# Mutations in a minibinder designed against a sulfur carrier protein

The target is a sulfur carrier protein.

Target sequence: MAEISVVLPSVLQPLAGGQSVLTTPADGAVTVGRLLDSVTGTYPVLARRLRDETGALRRYVNIYVNGEEVRRLRGLDTEVSAGQEVLIIQSVAGG

Starting binder sequence: MSSPMVLEVIYDEKKKLYNVELVYFHNGKPILGHIKLSRDGNELEIVSAYGQFNKLTDEEKKQMDKDIIEHMKRYLN

Modelled complex:
């Protein structure tokens, strides 16, 4: 079973049990939105840190799939496949 | 060409080192890295660096180090 890896910056790691990388099995392409649901399922504080109450990515959160920022693609509908790397970056709080 | 994006800077008083988390852009693609910097007066030195650098050649890492030091001189001064 191939996996998708989600890399976390230091500021988010405490919210994910101290892990720097979260992984989830992938049987094909999944959207970024579903990927986030999968990897934050046991980390509700992390989930709220990444998305607001409407489900949108927070403005200070950027997600890159294979080096491309998802807002320049299809946002949360951007597809991710096994073997691709997802990087989450949170800019300095208060912008 | 893009300036690095600094995410976090923490000074380790025991080791006298700055622990820096940053994003370095290589050909427009972000690389998350962790750098330890020592300061001697106006000079900075990278003591160690690791992260998502495994796809960079030695020459690319050398250029990255120069770019990081140049940026961090402005950031810390």
């Amino acid at each position: 079973m191939a996996e998708i890896s989600v890399v976390l910056p230091s500021v988010l790691q405490p919210l994910a049990g101290g892990q720097s990388v979260l992984t989830t099995p992938a049987d094909g392409a999944v959207t970024v939105g579903r990927l986030l649901d999968s990897v934050t399922g046991t980390y509700p504080v992390l989930a709220r840190r990444l998305r607001d109450e409407t489900g949108a990515l927070r403005r200070y959160v950027n997600i890159y799939v294979n080096g491309e920022e998802v807002r320049r693609l299809r946002g949360l509908d951007t597809e991710v496949s096994a073997g691709q790397e997802v990087l989450i970056i949170q800019s300095v709080a208060g912008g | 060409m893009s300036s690095p994006m600094v995410l976090e800077v923490i000074y380790d008083e025991k080791k006298k080192l700055y622990n820096v988390e940053l994003v370095y852009f290589h050909n427009g693609k972000p690389i998350l890295g962790h750098i330890k910097l020592s300061r001697d007066g106006n000079e900075l030195e990278i003591v160690s660096a690791y992260g998502q650098f495994n796809k960079l050649t030695d020459e690319e890492k050398k250029q990255m180090d120069k770019d990081i030091i140049e940026h961090m001189k402005r950031y810390l001064n």

All structures and binding effects described here come from computation, not from measurement.

## Candidate 1: Pro4→Ile

Pro4, in the binder's first strand, has no lasting contact with the target. The Pro4→Ile variant is predicted to perform on par with the starting design, which remains the baseline. Isoleucine also stays clear of the target, which probably explains the tie.

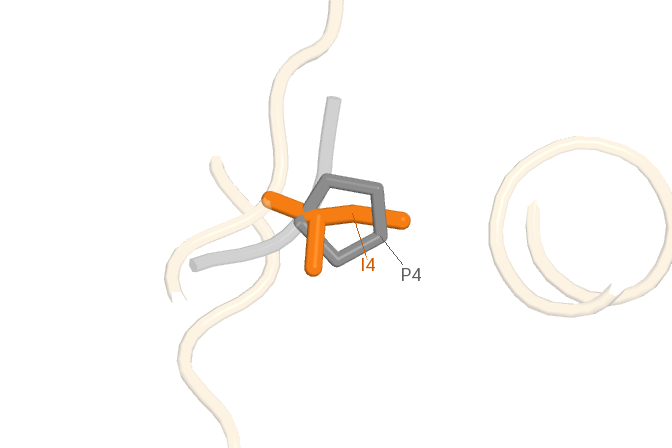
Pro4→Ile, with the old side chain in gray and the new one in orange; target residues, blue in these close-ups, are too distant to appear. Only one of the repeated predictions is pictured each time, with dashes for its possible hydrogen bonds; some don't hold up in repeat predictions, and the text doesn't count them.

## Candidate 2: Glu59→Ala

Glu59 lies in the binder's helix, outside the interface. In the modelled complex, Glu59→Ala is affinity-neutral, and the baseline stands. Alanine makes no steady contact either, so the charge here appears dispensable.

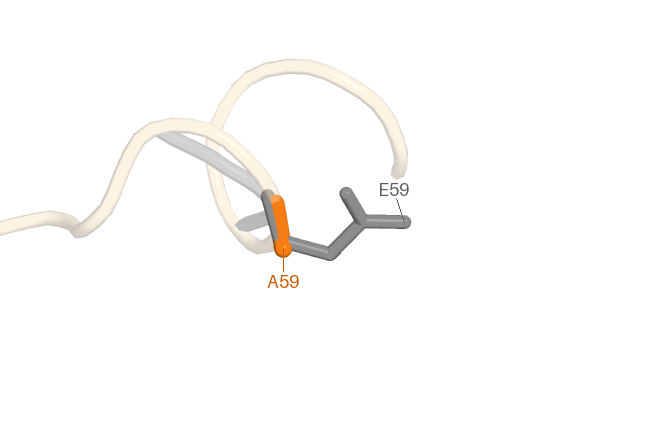
Glu59→Ala, with no target residue near enough to draw.

## Candidate 3: Met5→Ile + Val23→Arg + Phe25→Trp

Met5, in the first strand, grazes target Ile89. In the second strand, Val23 rests against that same isoleucine and Phe25 brushes target Tyr64. For predicted binding, the combination is strongly detrimental and is discarded. The variant cannot be placed reliably on the target. A long, charged arginine beside a hydrocarbon side chain is a plausible cause, but the mutations are not separated.

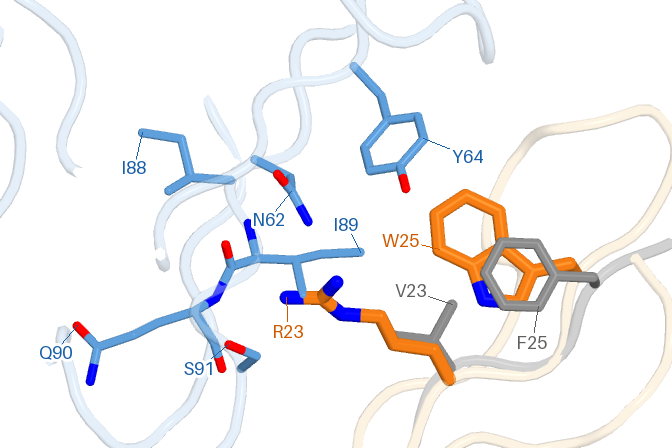
Val23→Arg and Phe25→Trp overlaid on the baseline pose, near target Tyr64, Ile89 and Gln90.

## Candidate 4: Val23→Thr

Binder Val23 makes a nonpolar contact with target Ile89. Val23→Thr is predicted to leave the binder less potent than the baseline and is not kept. Its binding position is uncertain. Threonine nearly matches valine in shape but replaces a methyl with a hydroxyl, suggesting that polarity itself is unwelcome here.

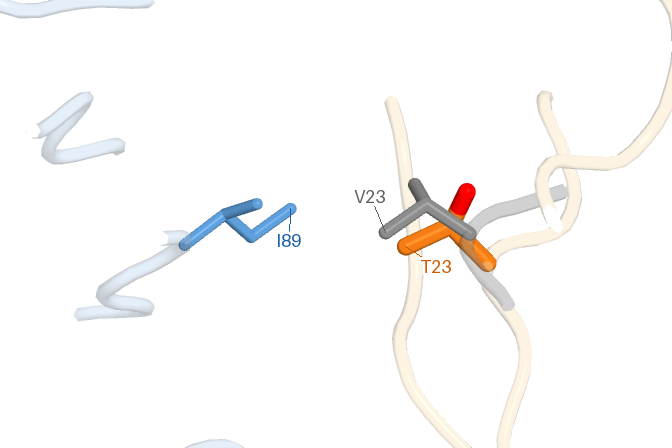
Val23→Thr beside target Ile89.

## Candidate 5: Val23→Glu

The same valine, facing target Ile89, now becomes an acid. Introducing Val23→Glu lowers the computed affinity, so valine stays. No dependable complex emerges. A carboxylate is costly to strip of water, and isoleucine offers no polar partner in return.

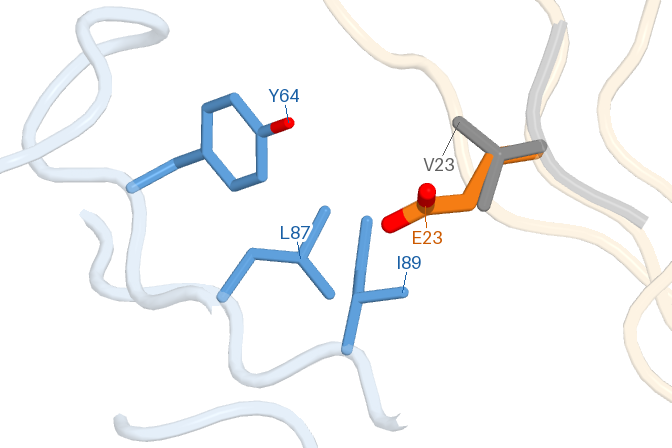
Val23→Glu overlaid on the baseline pose, with target Tyr64, Leu87 and Ile89.

## Candidate 6: Glu21→Ser + Phe25→Leu + Leu32→Val

Glu21, in the second strand, lies against target Pro9 and Ser10 and hydrogen-bonds to the serine, including its backbone. Phe25 skims target Tyr64, and third-strand Leu32 meets target Leu87. Following these mutations, the binder is expected to bind less tightly, and they are dropped. Its placement is unresolved. Every replacement is smaller, so lost reach may be the shared problem.

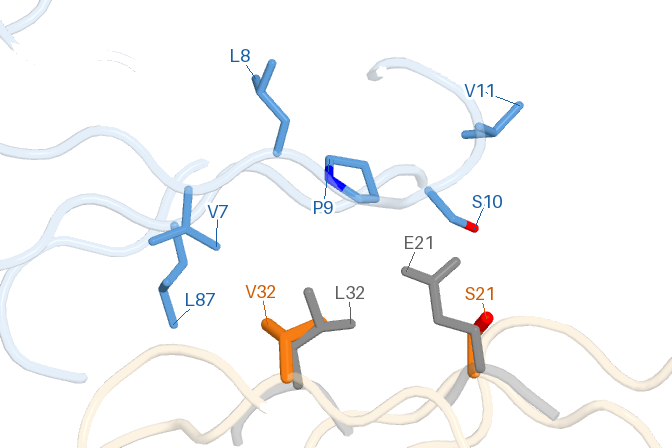
Glu21→Ser and Leu32→Val, with target residues including Pro9, Ser10 and Leu87.

## Candidate 7: Glu21→His + Val23→Met + Gly28→Thr

Glu21 bonds to target Ser10, Val23 contacts target Ile89, and loop residue Gly28 just reaches target Gly67. The variant is predicted to perform worse than the baseline, which is retained. No trustworthy arrangement is found. Histidine may not reproduce the carboxylate's bonds, methionine is longer than valine, and threonine restricts the loop; any of these could contribute.

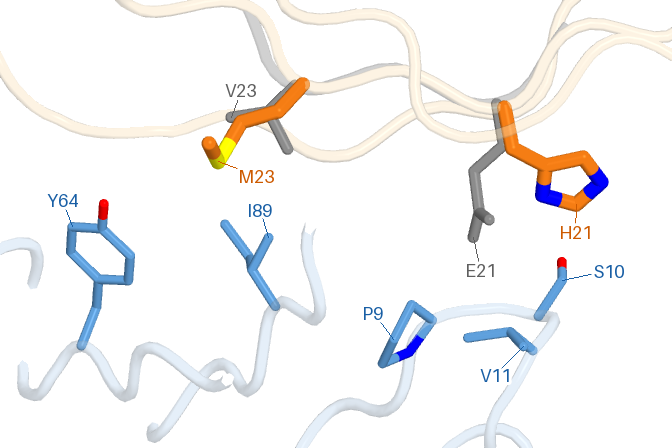
Glu21→His and Val23→Met overlaid on the baseline pose, near target Pro9, Ser10 and Ile89.

## Candidate 8: Leu7→Val

Leu7 extends from the first strand to target Ile89. In the modelled complex, Leu7→Val is affinity-reducing and is set aside. The binding mode becomes unclear. Valine is hydrophobic but shorter and branched closer to the backbone, so shape probably matters here.

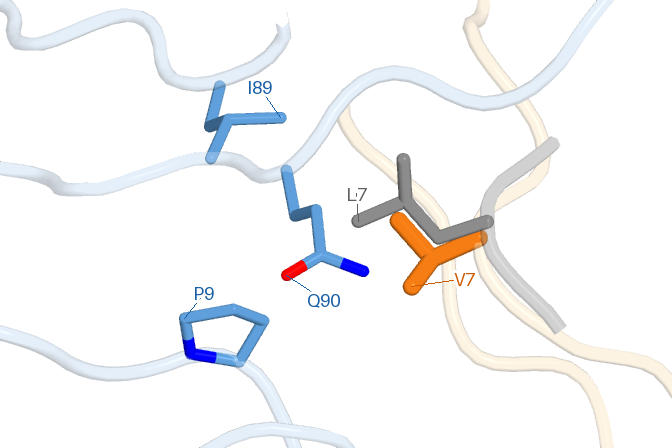
Leu7→Val near target Pro9, Ile89 and Gln90.

## Candidate 9: Glu21→Thr

Glu21 supplies the binder's hydrogen bonds to target Ser10. For predicted binding, Glu21→Thr is detrimental, and glutamate is kept. The variant finds no well-defined position. Threonine can form hydrogen bonds but is probably too short to make these ones, and this single change shows that position 21 is sensitive on its own.

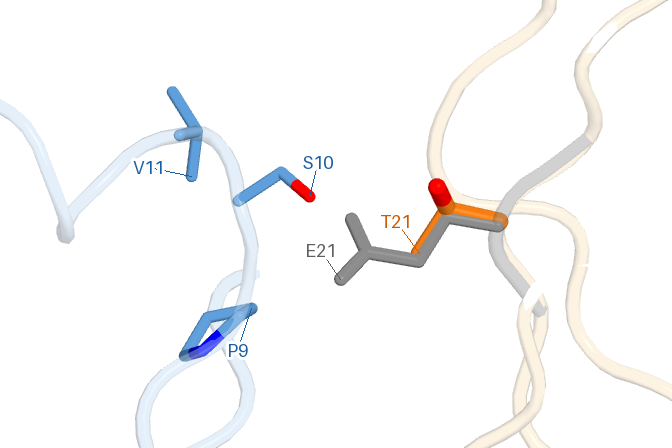
Glu21→Thr overlaid on the baseline pose, beside target Pro9, Ser10 and Val11.

## Candidate 10: Val6→Ile + Leu7→Lys + Glu8→Thr

Along the first strand, Val6 has no steady target partner, Leu7 leans on target Ile89, and Glu8 grazes target Ser10. These mutations are predicted to make the binder less potent and are not adopted. The complex is poorly defined. Lysine brings charge to a nonpolar contact, although its effect is not isolated.

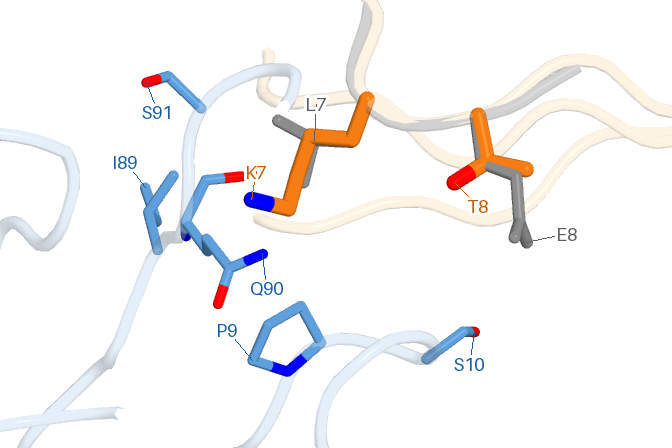
Leu7→Lys and Glu8→Thr overlaid on the baseline pose, near target Pro9, Ser10 and Ile89.

## Candidate 11: Val6→Tyr + Glu21→Ala + Leu32→His

Val6 is off the interface, whereas Glu21 engages target Pro9 and Ser10, and Leu32 contacts target Leu87. Introducing this set lowers the computed affinity, leaving the baseline unchanged. The variant has no reliable docking position. Alanine cannot form side-chain hydrogen bonds and histidine is more polar than leucine, so both contacts may suffer.

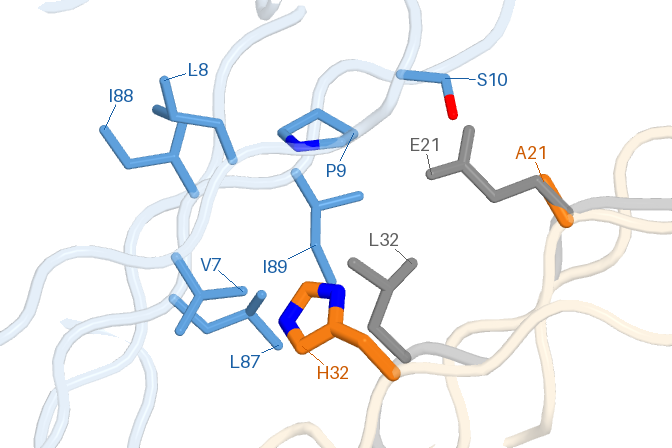
Glu21→Ala and Leu32→His overlaid on the baseline pose, with target Pro9, Ser10 and Leu87.

## Candidate 12: Leu32→Arg

Binder Leu32 forms a hydrophobic pair with target Leu87. Following Leu32→Arg, the binder is expected to bind less tightly, so leucine stays. Where it would sit is uncertain. Together with the valine and histidine combinations, this suggests a need for both nonpolar character and leucine's size.

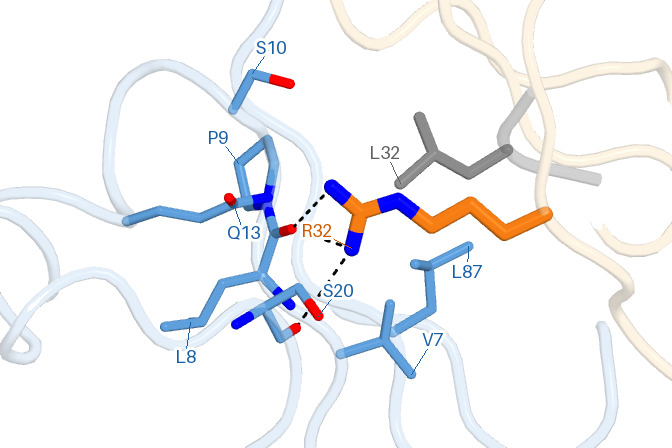
Leu32→Arg, with target residues including Val7, Pro9 and Leu87.

## Candidate 13: Arg39→Glu

Arg39 sits in a binder loop without a persistent target contact. The Arg39→Glu variant is predicted to perform far better than the baseline and replaces it.

Glu39 does not engage the target either, but contacts appear elsewhere. Binder Tyr50, in the fourth strand, settles against target Val7 and Val21, and binder Gly51 forms a backbone hydrogen bond to target Glu85. The charge reversal may alter the binder's conformation or overall electrostatics, though the contacts do not reveal how.

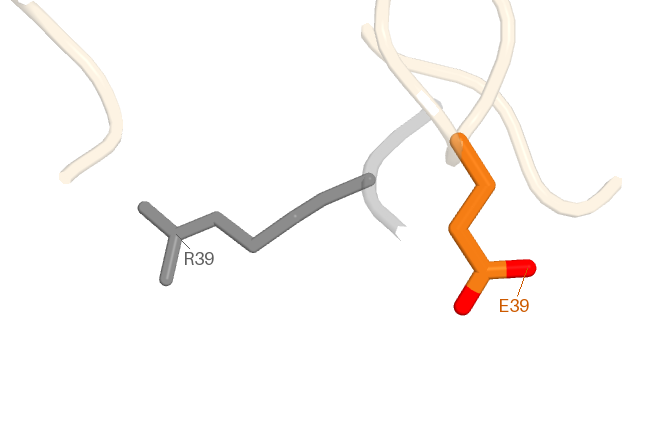
Arg39→Glu, with no target residue within drawing distance.

## Candidate 14: Pro4→Ile + Leu44→Phe + Ser48→Lys

Pro4 and the fourth-strand residues Leu44 and Ser48 all lack steady contact with the target. In the modelled complex, the combination is affinity-enhancing and becomes the baseline, with Glu39 retained.

The new residues also stay off the interface, yet binder Phe25 now sits firmly against target Tyr64, and binder Pro30 gains target Ile89. A small adjustment of the binder's sheet could explain this. Pro4→Ile alone was neutral in the starting design, but no single mutation can be credited here.

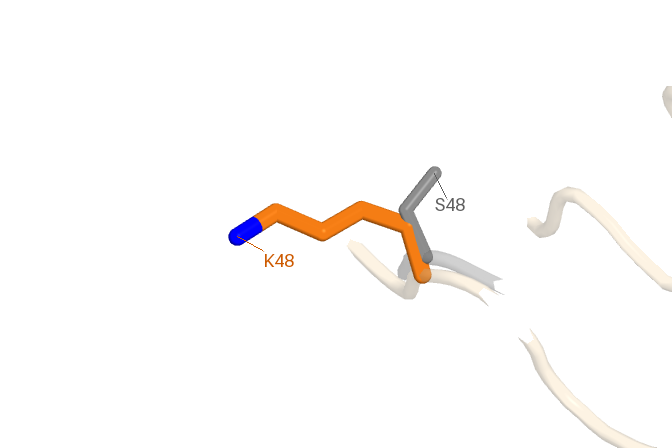
Ser48→Lys, with no target residue close enough to show.

## Candidate 15: Pro30→Tyr

Pro30, in the third strand, nestles among target Tyr64, Gly67, Leu87 and Ile89. For predicted binding, Pro30→Tyr is strongly detrimental and is rejected.

Tyrosine hydrogen-bonds to the backbone of target Glu85 and Val86 and lies against target Glu85 and Leu87, but gives up proline's other partners. Binder Lys29 loses its contact with target Gly67 and its salt bridge to target Glu68, while binder Tyr50 leaves target Glu85. The large ring apparently shifts the interface, costing more than its new bonds return.

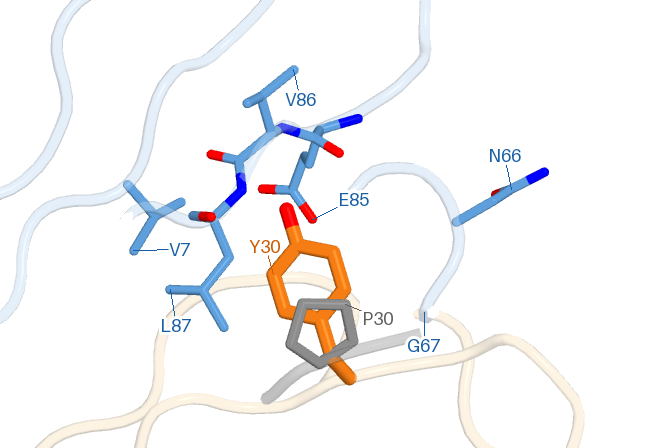
Pro30→Tyr, with the baseline binder overlaid on the new pose, near target Gly67, Glu85, Val86 and Leu87.

## Candidate 16: Val23→Glu

Binder Val23 still contacts target Ile89 in the current baseline. Val23→Glu is predicted to make this binder much less potent and is again discarded. This time the complex is defined, with glutamate against target Ile89. Keeping the contact is evidently insufficient, probably because it places a charge against a nonpolar surface.

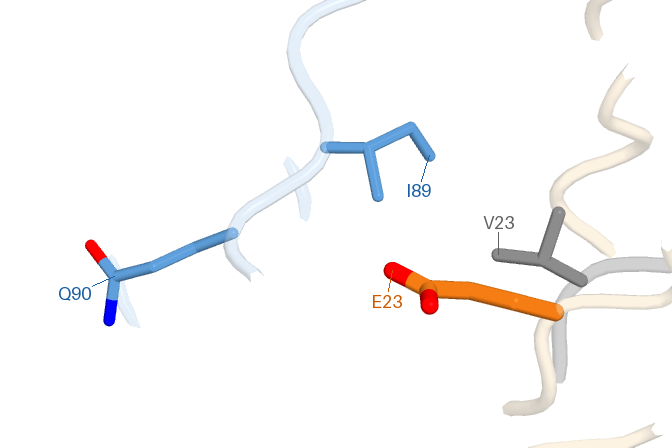
Val23→Glu beside target Ile89 and Gln90.

## Candidate 17: His34→Arg

His34, in the third strand, makes only glancing contact with target Ser10. Introducing His34→Arg lowers the computed affinity, so histidine remains. Arginine brushes target Ser10, Gln13 and Ser20 without a firm interaction. These light contacts do not clearly explain the loss.

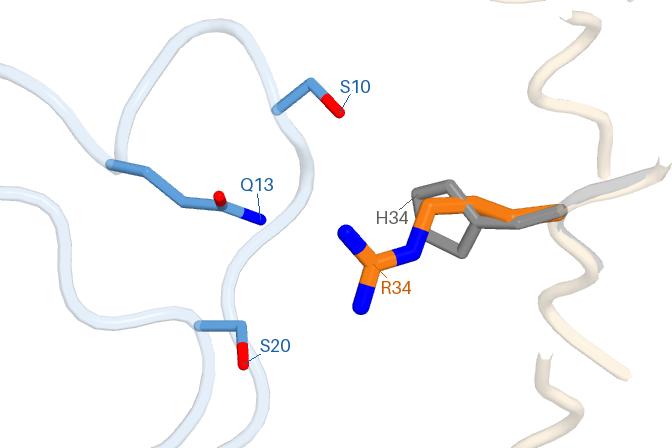
His34→Arg with target Ser10, Gln13 and Ser20.

## Candidate 18: Leu7→Phe + Glu21→Ile + Gly51→Leu

In this baseline, Leu7 only skims target Pro9 and Gln90. Glu21 bonds to target Ser10, and the backbone of loop residue Gly51 bonds to target Glu85. Following these mutations, the binder is expected to bind far less tightly, and none is kept. No credible pose results. Isoleucine removes the bonding carboxylate, leucine may distort the loop, and phenylalanine adds bulk; their shares are unknown.

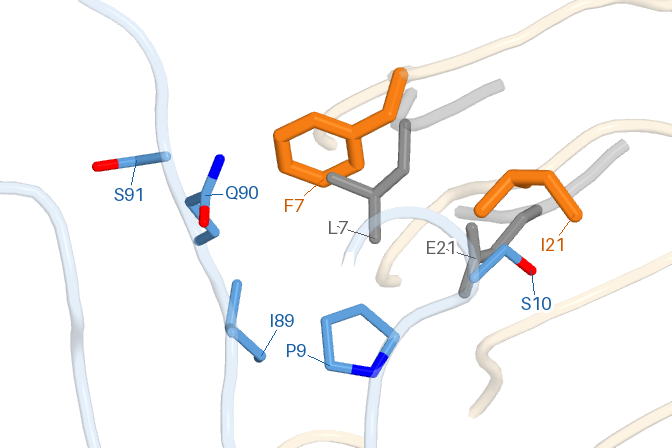
Leu7→Phe and Glu21→Ile overlaid on the baseline pose, near target Pro9, Ser10 and Gln90.

## Candidate 19: Met5→Gln + Lys48→Gly + Phe53→Leu

Met5 grazes target Ile89 and Ser91, while Lys48 and loop residue Phe53 have no steady target partners. The variant is predicted to perform worse than the baseline and is not carried forward. Gln5 lightly skirts target Ile89 through Val92, Gly48 and Leu53 remain off the interface, and binder Gln52 loses target Gly67. Glycine in a strand, or a smaller residue at 53, may loosen the structure supporting that contact.

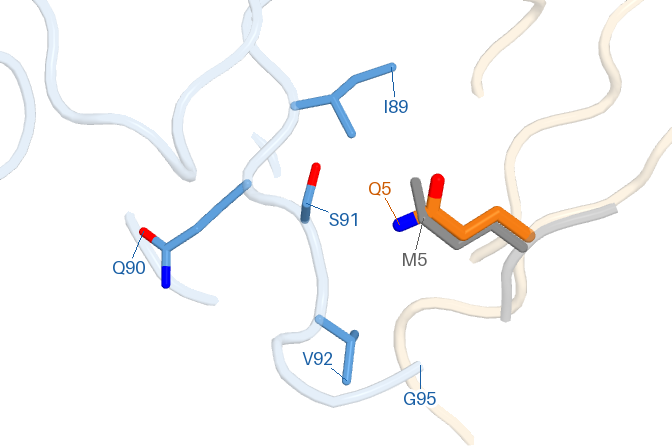
Met5→Gln near target Ile89, Gln90, Ser91 and Val92.

## Final design and the target's preferences

The best design is candidate 14, carrying Pro4→Ile + Arg39→Glu + Leu44→Phe + Ser48→Lys. It is predicted to bind far better than the starting design, with a confidently modelled interface.

Final binder sequence: MSSIMVLEVIYDEKKKLYNVELVYFHNGKPILGHIKLSEDGNEFEIVKAYGQFNKLTDEEKKQMDKDIIEHMKRYLN

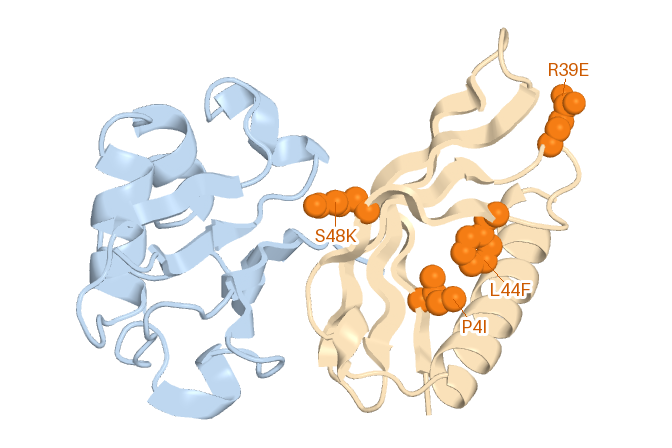
The final complex, with the target in pale blue, the binder in pale orange and side chains that differ from the start as orange spheres.

The predictions favor closely fitted nonpolar side chains over target Tyr64, Leu87 and Ile89. The binder supplies valine at 23, an aromatic ring at 25, compact proline at 30 and leucine at 32. Leucine is also preferred at 7, although its contact is light in the final design. Binder Tyr50 extends the covered surface to target Val7, Val21 and Glu85.

Around this patch, the predictions favor a long hydrogen-bond acceptor, binder Glu21, for target Ser10; every variant replacing it fares worse. The modelled interface also uses a positive charge, binder Lys29, for target Glu68, the backbone of binder Gly51 for target Glu85, and binder Gln52 against target Gly67, though none of these is mutated alone.

The predictions argue against polar or charged residues at binder position 23, shorter side chains at 7 or 21, a bulky ring at 30, and arginine at 32 or 34. Both computed gains come from mutations outside the interface, so the favored approach is to preserve the contacting residues and vary the scaffold around them.